# Fitting a minibinder to a MarR family regulator

This site poses a mixed chemical problem: a binder must cover greasy side chains while accommodating the acids and arginines around them. The target is a DNA-binding MarR family transcriptional regulator from Pseudomonadota.

Target sequence: MEKRTRRGEILTELILEIFRVNGEMLDIGNDLTRPHGLTSARWQVMGAVELAGQALTVSQIARRMGLARQGVQRIVNDLEKMELVIAERNLDHKRAPLFSISKAGEKVMAKIDKAQAQWVNRISRTLGEGELEQALQTLRTIRDRSEIHKPE

Starting binder, 91 residues: MSADEVLAEFLRIMAEARAELEAMLAKAPSDSEGEKRERKSIVIMMVLDINNQKLMHYDEFVSAGGSDELLREFDRARREAVALAERVFGA

Folding the sequences together gives this model.
Amino acid sequence: MEKRTRRGEILTELILEIFRVNGEMLDIGNDLTRPHGLTSARWQVMGAVELAGQALTVSQIARRMGLARQGVQRIVNDLEKMELVIAERNLDHKRAPLFSISKAGEKVMAKIDKAQAQWVNRISRTLGEGELEQALQTLRTIRDRSEIHKPE
Amino acid sequence: MSADEVLAEFLRIMAEARAELEAMLAKAPSDSEGEKRERKSIVIMMVLDINNQKLMHYDEFVSAGGSDELLREFDRARREAVALAERVFGA
Repeated sequence: MEKRTRRGEILTELILEIFRVNGEMLDIGNDLTRPHGLTSARWQVMGAVELAGQALTVSQIARRMGLARQGVQRIVNDLEKMELVIAERNLDHKRAPLFSISKAGEKVMAKIDKAQAQWVNRISRTLGEGELEQALQTLRTIRDRSEIHKPE
Repeated sequence: MSADEVLAEFLRIMAEARAELEAMLAKAPSDSEGEKRERKSIVIMMVLDINNQKLMHYDEFVSAGGSDELLREFDRARREAVALAERVFGA
């Protein structure tokens, strides 16, 4: 049986920690968005549309997020009712509307971004800039290596 | 589903995850090296699933008009399950 090297054991533990941090960051996102009637899930959907730089169908949003289409559909419906996203005609697929961020949605996203900035500034006060840069570089290296060395 | 039903479903899913983790923890002292490696991989994927289950159920609860008071129950249940997962990983 193949044993993990020491580097392999450390990397395995790091992967668990990444997922634990992910869980905590999603909880923080729920807290940051709650004053605006949003959740981390709704924030992520809006973020996916914003990052795309173009309107997206529900199926495209779900694929970008790695989330089930049915759940994303419910979120998009709620966001449309809140007037934070706008349905647009899809000339390529008449039964699959495109969604973009509304002007009201842009304003809410800016407020959440400001709150997020305040939060990261607060928690980073005791973290060294060098420590943060090294962690970031290590995570980027892992991502790059994962794209090159996919499991067979 | 009503908000109460969404919360109950999430708590049930977390309880099932904790039960599976407790079984792994009980077995851990007798694991072979191969079984220990497999357990660690399973735990990693369980933590990812726990996070995704909370992400979607929390939103569904809010969508169903769930009370702000009960939102902390989602946080507690996820954290308890993940804390147990960490113990199982390191066992």

Every structure and binding outcome here is computed, not measured. Each mutant is built on the best design so far and compared with it, and all edits are to the binder.

## 1. R37→Q and D75→S

R37 bonds to the backbone of target E2 and rests against target R4, while D75 sits near the acidic target D27. A colleague expects weaker binding from this mutant; does the prediction agree?

No, predicted binding strengthens, and both edits are carried forward. Q37 hydrogen-bonds to R4 through backbone and side chain, and S75 only grazes D27. Each edit removes a like-charge pairing, which probably helps, though their shares cannot be separated.

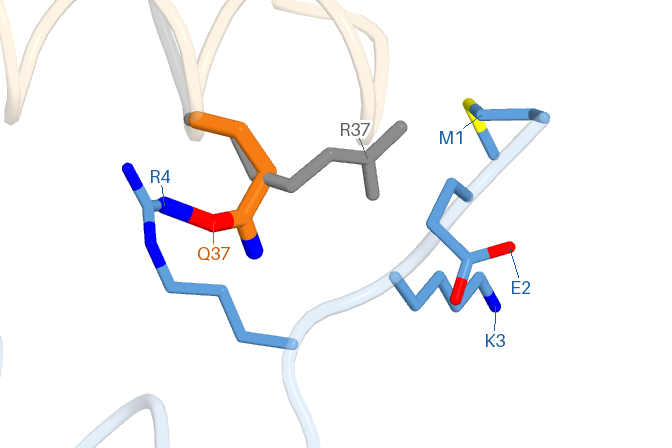
R37→Q beside target E2, K3 and R4, with the old side chain gray, the new one orange and target residues blue. Each close-up shows one of several predicted models, with close polar atoms joined by dashes; the description keeps to bonds found in a majority of the models.

## 2. S63→T and D68→Q

S63 hydrogen-bonds to target D78, and D68 forms a salt bridge with target R34. What do these edits do to binding?

They weaken it in the model. T63 bonds to target R42 instead, and Q68 hardly reaches R34. Losing the D78 bond is a plausible cause, but neither edit is tested alone.

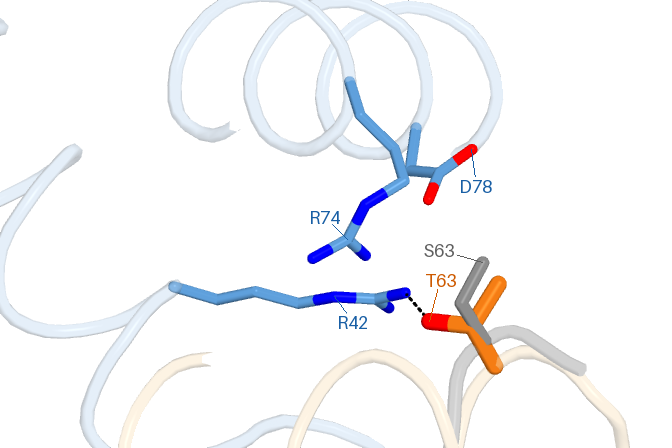
S63→T near target R42, R74 and D78.

## 3. K40→R and N52→Y

K40 only brushes target R4, and N52 only brushes target L67. Do the edits tighten or loosen binding?

Neither, by the look of the prediction. R40 pairs with target E9 and Y52 lies against L67, but binder E33, Q37 and I44 each lose a contact, perhaps cancelling the gains.

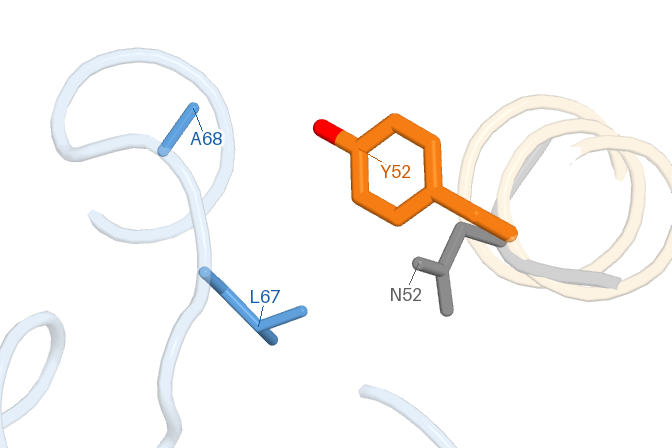
N52→Y near target L67 and A68.

## 4. I44→Y and F89→V

I44 nestles among target T12, I15, L16 and F19, and F89 covers target T12, E13 and L16. Is this mutant an upgrade?

No, it is a large predicted downgrade. The model finds no reliable bound arrangement, so new contacts cannot be read. Tyrosine may crowd this largely hydrophobic patch, valine may leave it underfilled, or both.

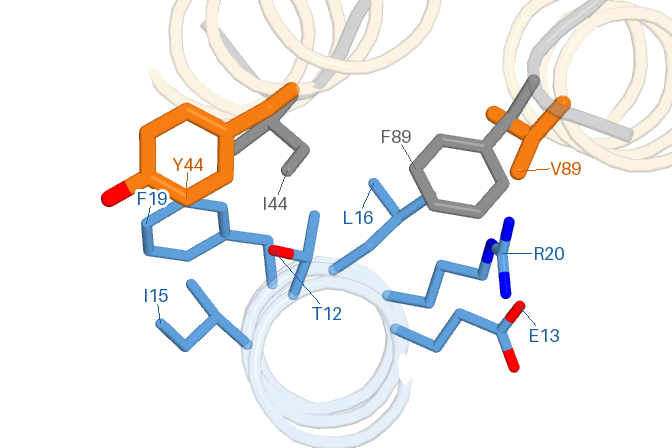
I44→Y and F89→V with target T12, E13, I15, L16 and F19.

## 5. N51→Q and S63→E

N51 hydrogen-bonds to target N22 and the backbone of target F19, while S63 bonds to target D78. Is this mutant worth pursuing?

No, its predicted binding is far worse. The longer Q51 keeps the F19 bond but loses N22. E63 gains a salt bridge with target R42 yet presses its charge against D78. Either the lost bonds or that repulsion could be responsible.

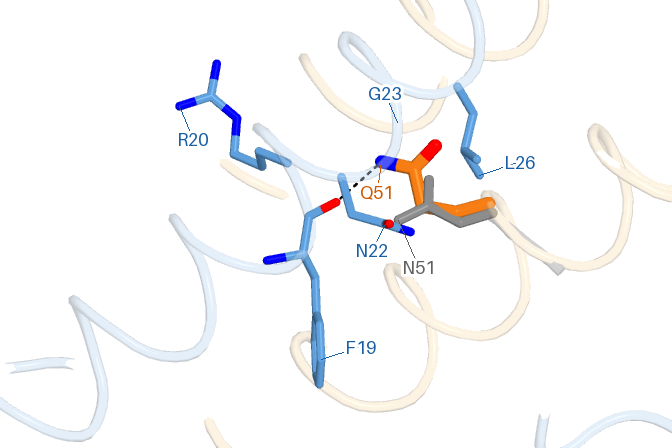
N51→Q near target F19, N22 and G23.

## 6. L48→N

L48 leans on target F19. So if I introduce asparagine, does binding go down?

No, the prediction holds steady, and leucine stays. N48 still touches F19, although binder N51 loses its bond to target N22. This contact apparently does not require a greasy side chain.

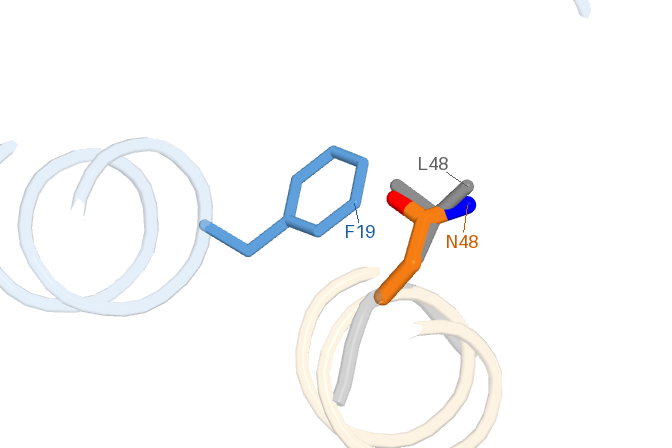
L48→N beside target F19.

## 7. D68→E

D68 makes a salt bridge with target R34. Would glutamate bind more poorly, as a colleague thinks?

No, predicted binding is comparable. E68 scarcely touches R34, and binder L71 loses its contact there too, suggesting that R34 contributes little.

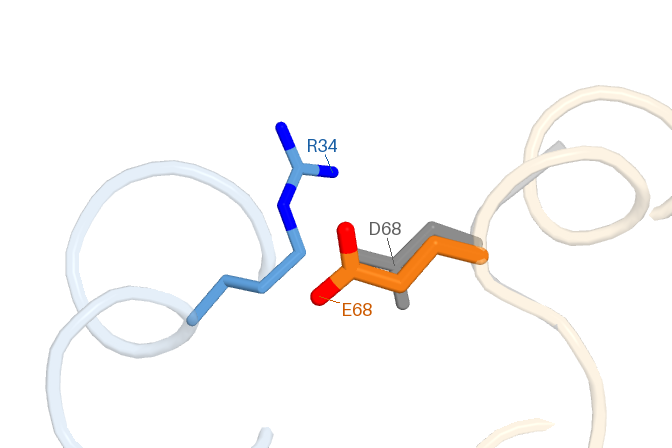
D68→E near target R34.

## 8. K54→Q

K54 forms a salt bridge with target D27. What does glutamine do to binding?

It strengthens predicted binding, and this mutant becomes the best design so far. Q54 hydrogen-bonds to D27, while binder D68 loses its bridge to target R34. The contacts do not explain the gain, though a neutral partner may suffice because binder R78 and R79 also pair with D27.

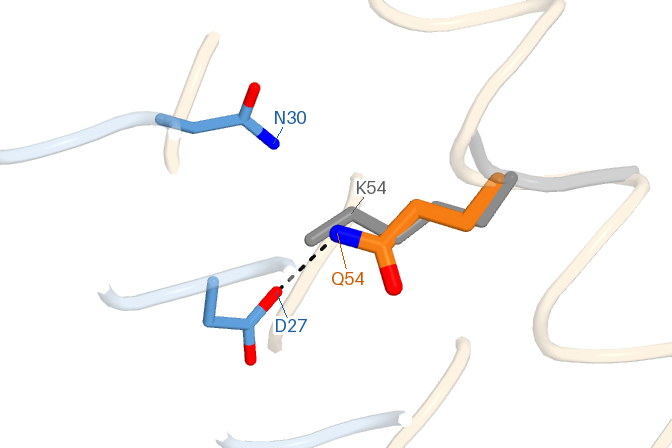
K54→Q near target D27 and N30.

## 9. N52→V and R72→P

Neither N52 nor R72 keeps a steady contact with the target. Is binding tightened or loosened?

Seemingly neither, in the model. V52 just grazes target L67, and P72 makes no lasting contact. Proline can disrupt a helix, but any such effect does not show in this outcome.

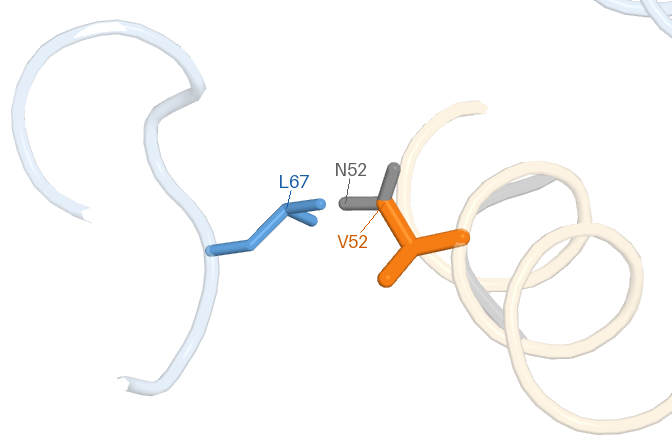
N52→V near target L67.

## 10. D68→E

With Q54 in place, D68 has no steady partner on the target. Is glutamate an upgrade in this setting?

No, the prediction makes it a sidegrade. E68 again only skims target R34, so the extra length appears to buy nothing.

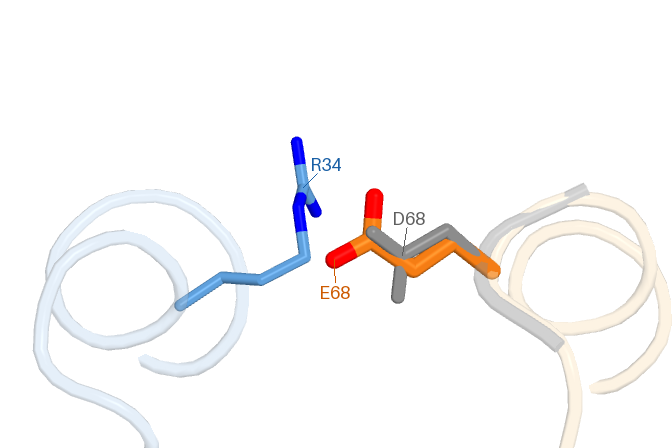
D68→E alongside target R34.

## 11. M56→S and D59→S

M56 rests on target G71 and I75. D59 hydrogen-bonds to target T39, touches A41 and I75, and forms salt bridges with R42 and R74, despite lying near the target's D78. Is this mutant worth pursuing?

No, it is predicted to bind far worse. S56 loses steady contact, and S59 keeps only T39. Binder E60 picks up a bridge to R74 and S63 a bond to R42, but these apparently cannot replace the lost packing and charge pairing. Neither edit can be blamed alone.

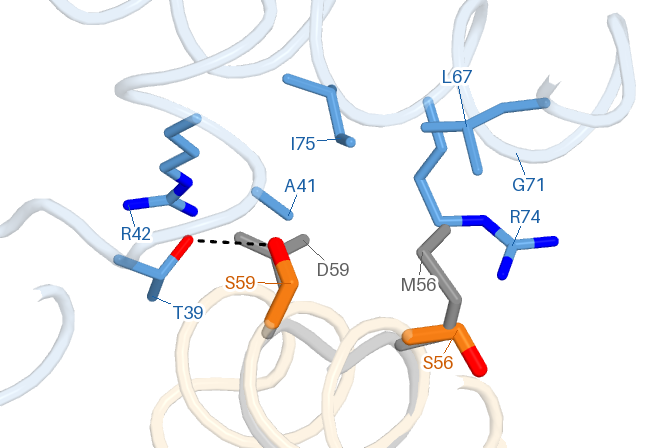
M56→S and D59→S with target T39, R42, G71, R74 and I75.

## 12. E86→V

E86 lies along target R20 and forms a salt bridge with it. If I introduce valine, does binding drop?

No, it holds steady in the model. V86 still touches R20, while binder V82 loses that contact and K40 gains a bridge to target E9. The R20 bridge may be dispensable, or the new one may compensate.

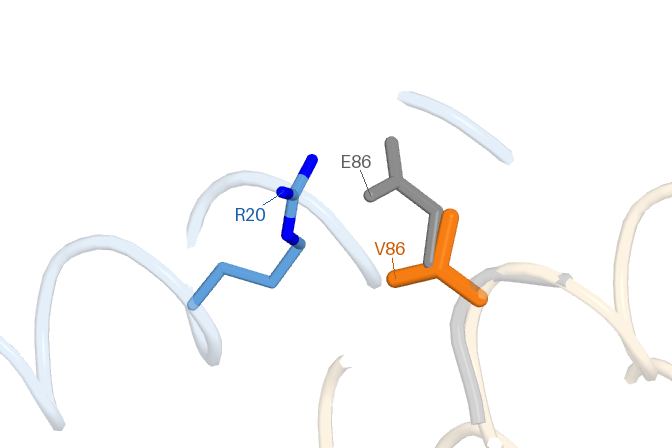
E86→V beside target R20.

## 13. N51→L and Q54→N

N51 bonds to target N22 and the F19 backbone, and Q54 bonds to target D27. Does the model share a colleague's view that this mutant binds more poorly?

Yes, predicted binding is far weaker. L51 touches F19 and N22 but its side chain cannot hydrogen-bond, and the shorter N54 falls out of contact. Binder I44 and V47 also lose some hydrophobic packing. The two amides may help seat the helix, though their roles are not separated here.

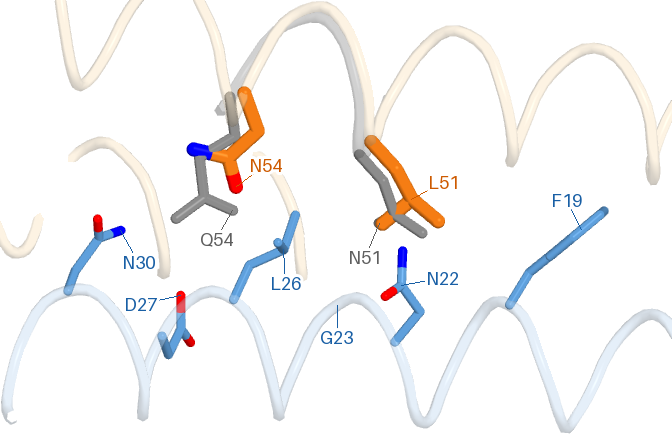
N51→L and Q54→N with target F19, N22 and D27.

## 14. K36→R

K36 has no lasting contact with the target. What does arginine do to binding?

Nothing notable is predicted. R36 forms a salt bridge with target E9, but a pair at the edge of the interface probably gains little over contact with water.

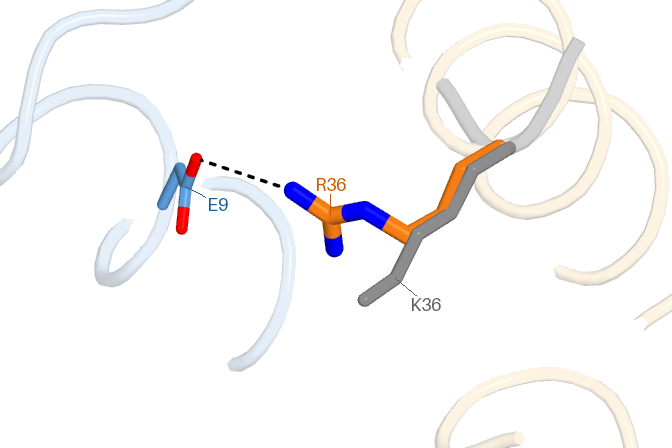
K36→R near target E9.

## 15. I42→T

I42 makes no steady target contact. Does threonine tighten or loosen binding?

Neither, as modelled. T42 also stays clear of the target, which likely explains the result. Binder D68 regains its bridge to target R34 without evident benefit.

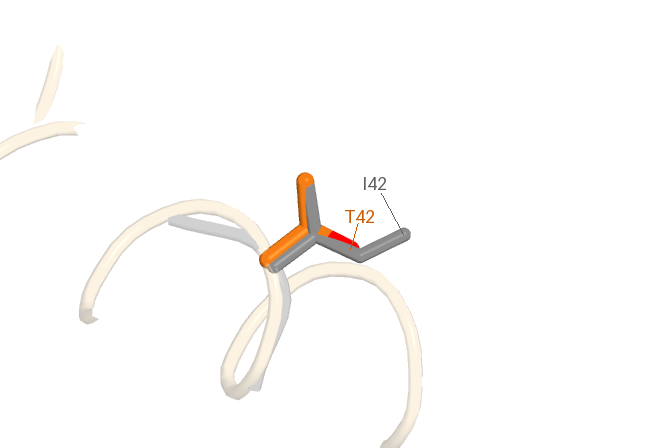
I42→T, with no target residue close enough to draw.

## 16. E60→R

E60 lies against target R74. Is reversing its charge an upgrade?

No, it is a predicted sidegrade. R60 also lies against R74, while binder L55 loses touch with target L67. The contact seems to depend little on charge.

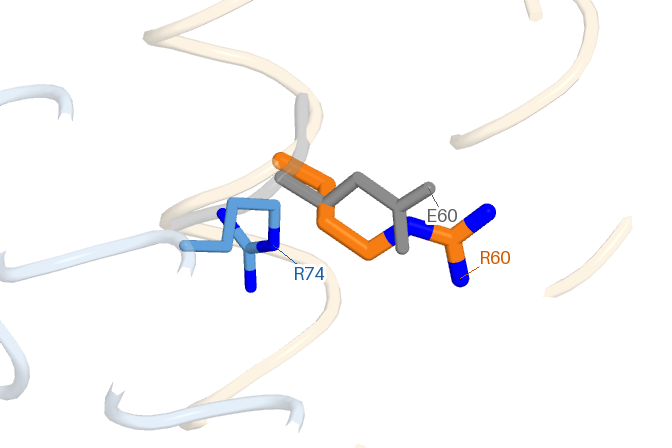
E60→R beside target R74.

## 17. Y58→H

Y58 rests against target N30 and T39. Is histidine worth pursuing?

No, predicted binding is worse. H58 keeps both contacts and adds a hydrogen bond to N30, and binder K40 gains a bridge to target E9. The contacts do not explain the decline, although the smaller ring may cover the surface less well.

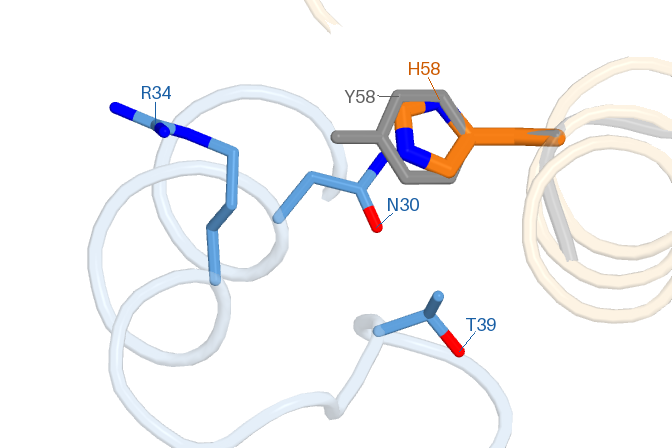
Y58→H near target N30, R34 and T39.

## The resulting design

The overall best is mutant 8, carrying R37→Q, K54→Q and D75→S. It has a confidently modelled interface and far better predicted binding than the starting binder.

Final sequence: MSADEVLAEFLRIMAEARAELEAMLAKAPSDSEGEKQERKSIVIMMVLDINNQQLMHYDEFVSAGGSDELLREFSRARREAVALAERVFGA

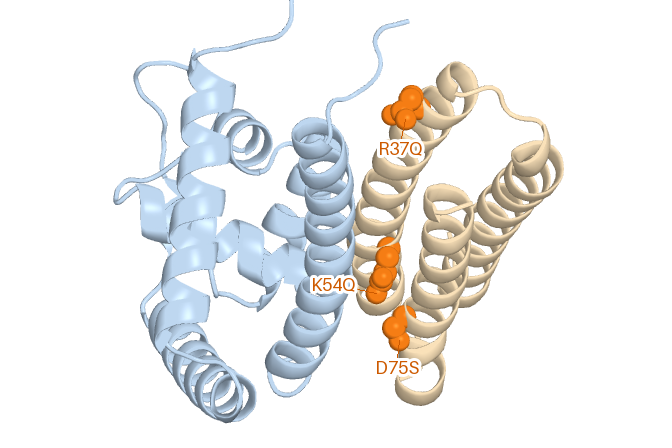
The final complex, with the target pale blue, the binder pale orange and the changed side chains as orange spheres.

## What does this target want from a binder?

The predictions favor keeping two groups of nonpolar side chains. Binder I44, V47 and F89 cover the patch around target L16 and F19, while L55, M56 and Y58 lie along the surface spanning target L26, T39 and I75. Tyrosine beats histidine at 58.

They also favor polar groups of the right reach: asparagine at 51 for the target's F19 backbone and N22, aspartate at 59 for target R42 and R74, and serine at 63 for target D78. These preferences, like those at 44, 56 and 89, rest on paired edits, and V47 and L55 are untested.

Neutral side chains fare well at three formerly charged positions: Q37 beside target R4, and Q54 and S75 near target D27. The predictions argue against resizing the hydrophobic anchors, stripping the hydrogen-bonding side chains or pressing an acid against target D78. Extra salt bridges to target E9 or R34 bring no evident gain.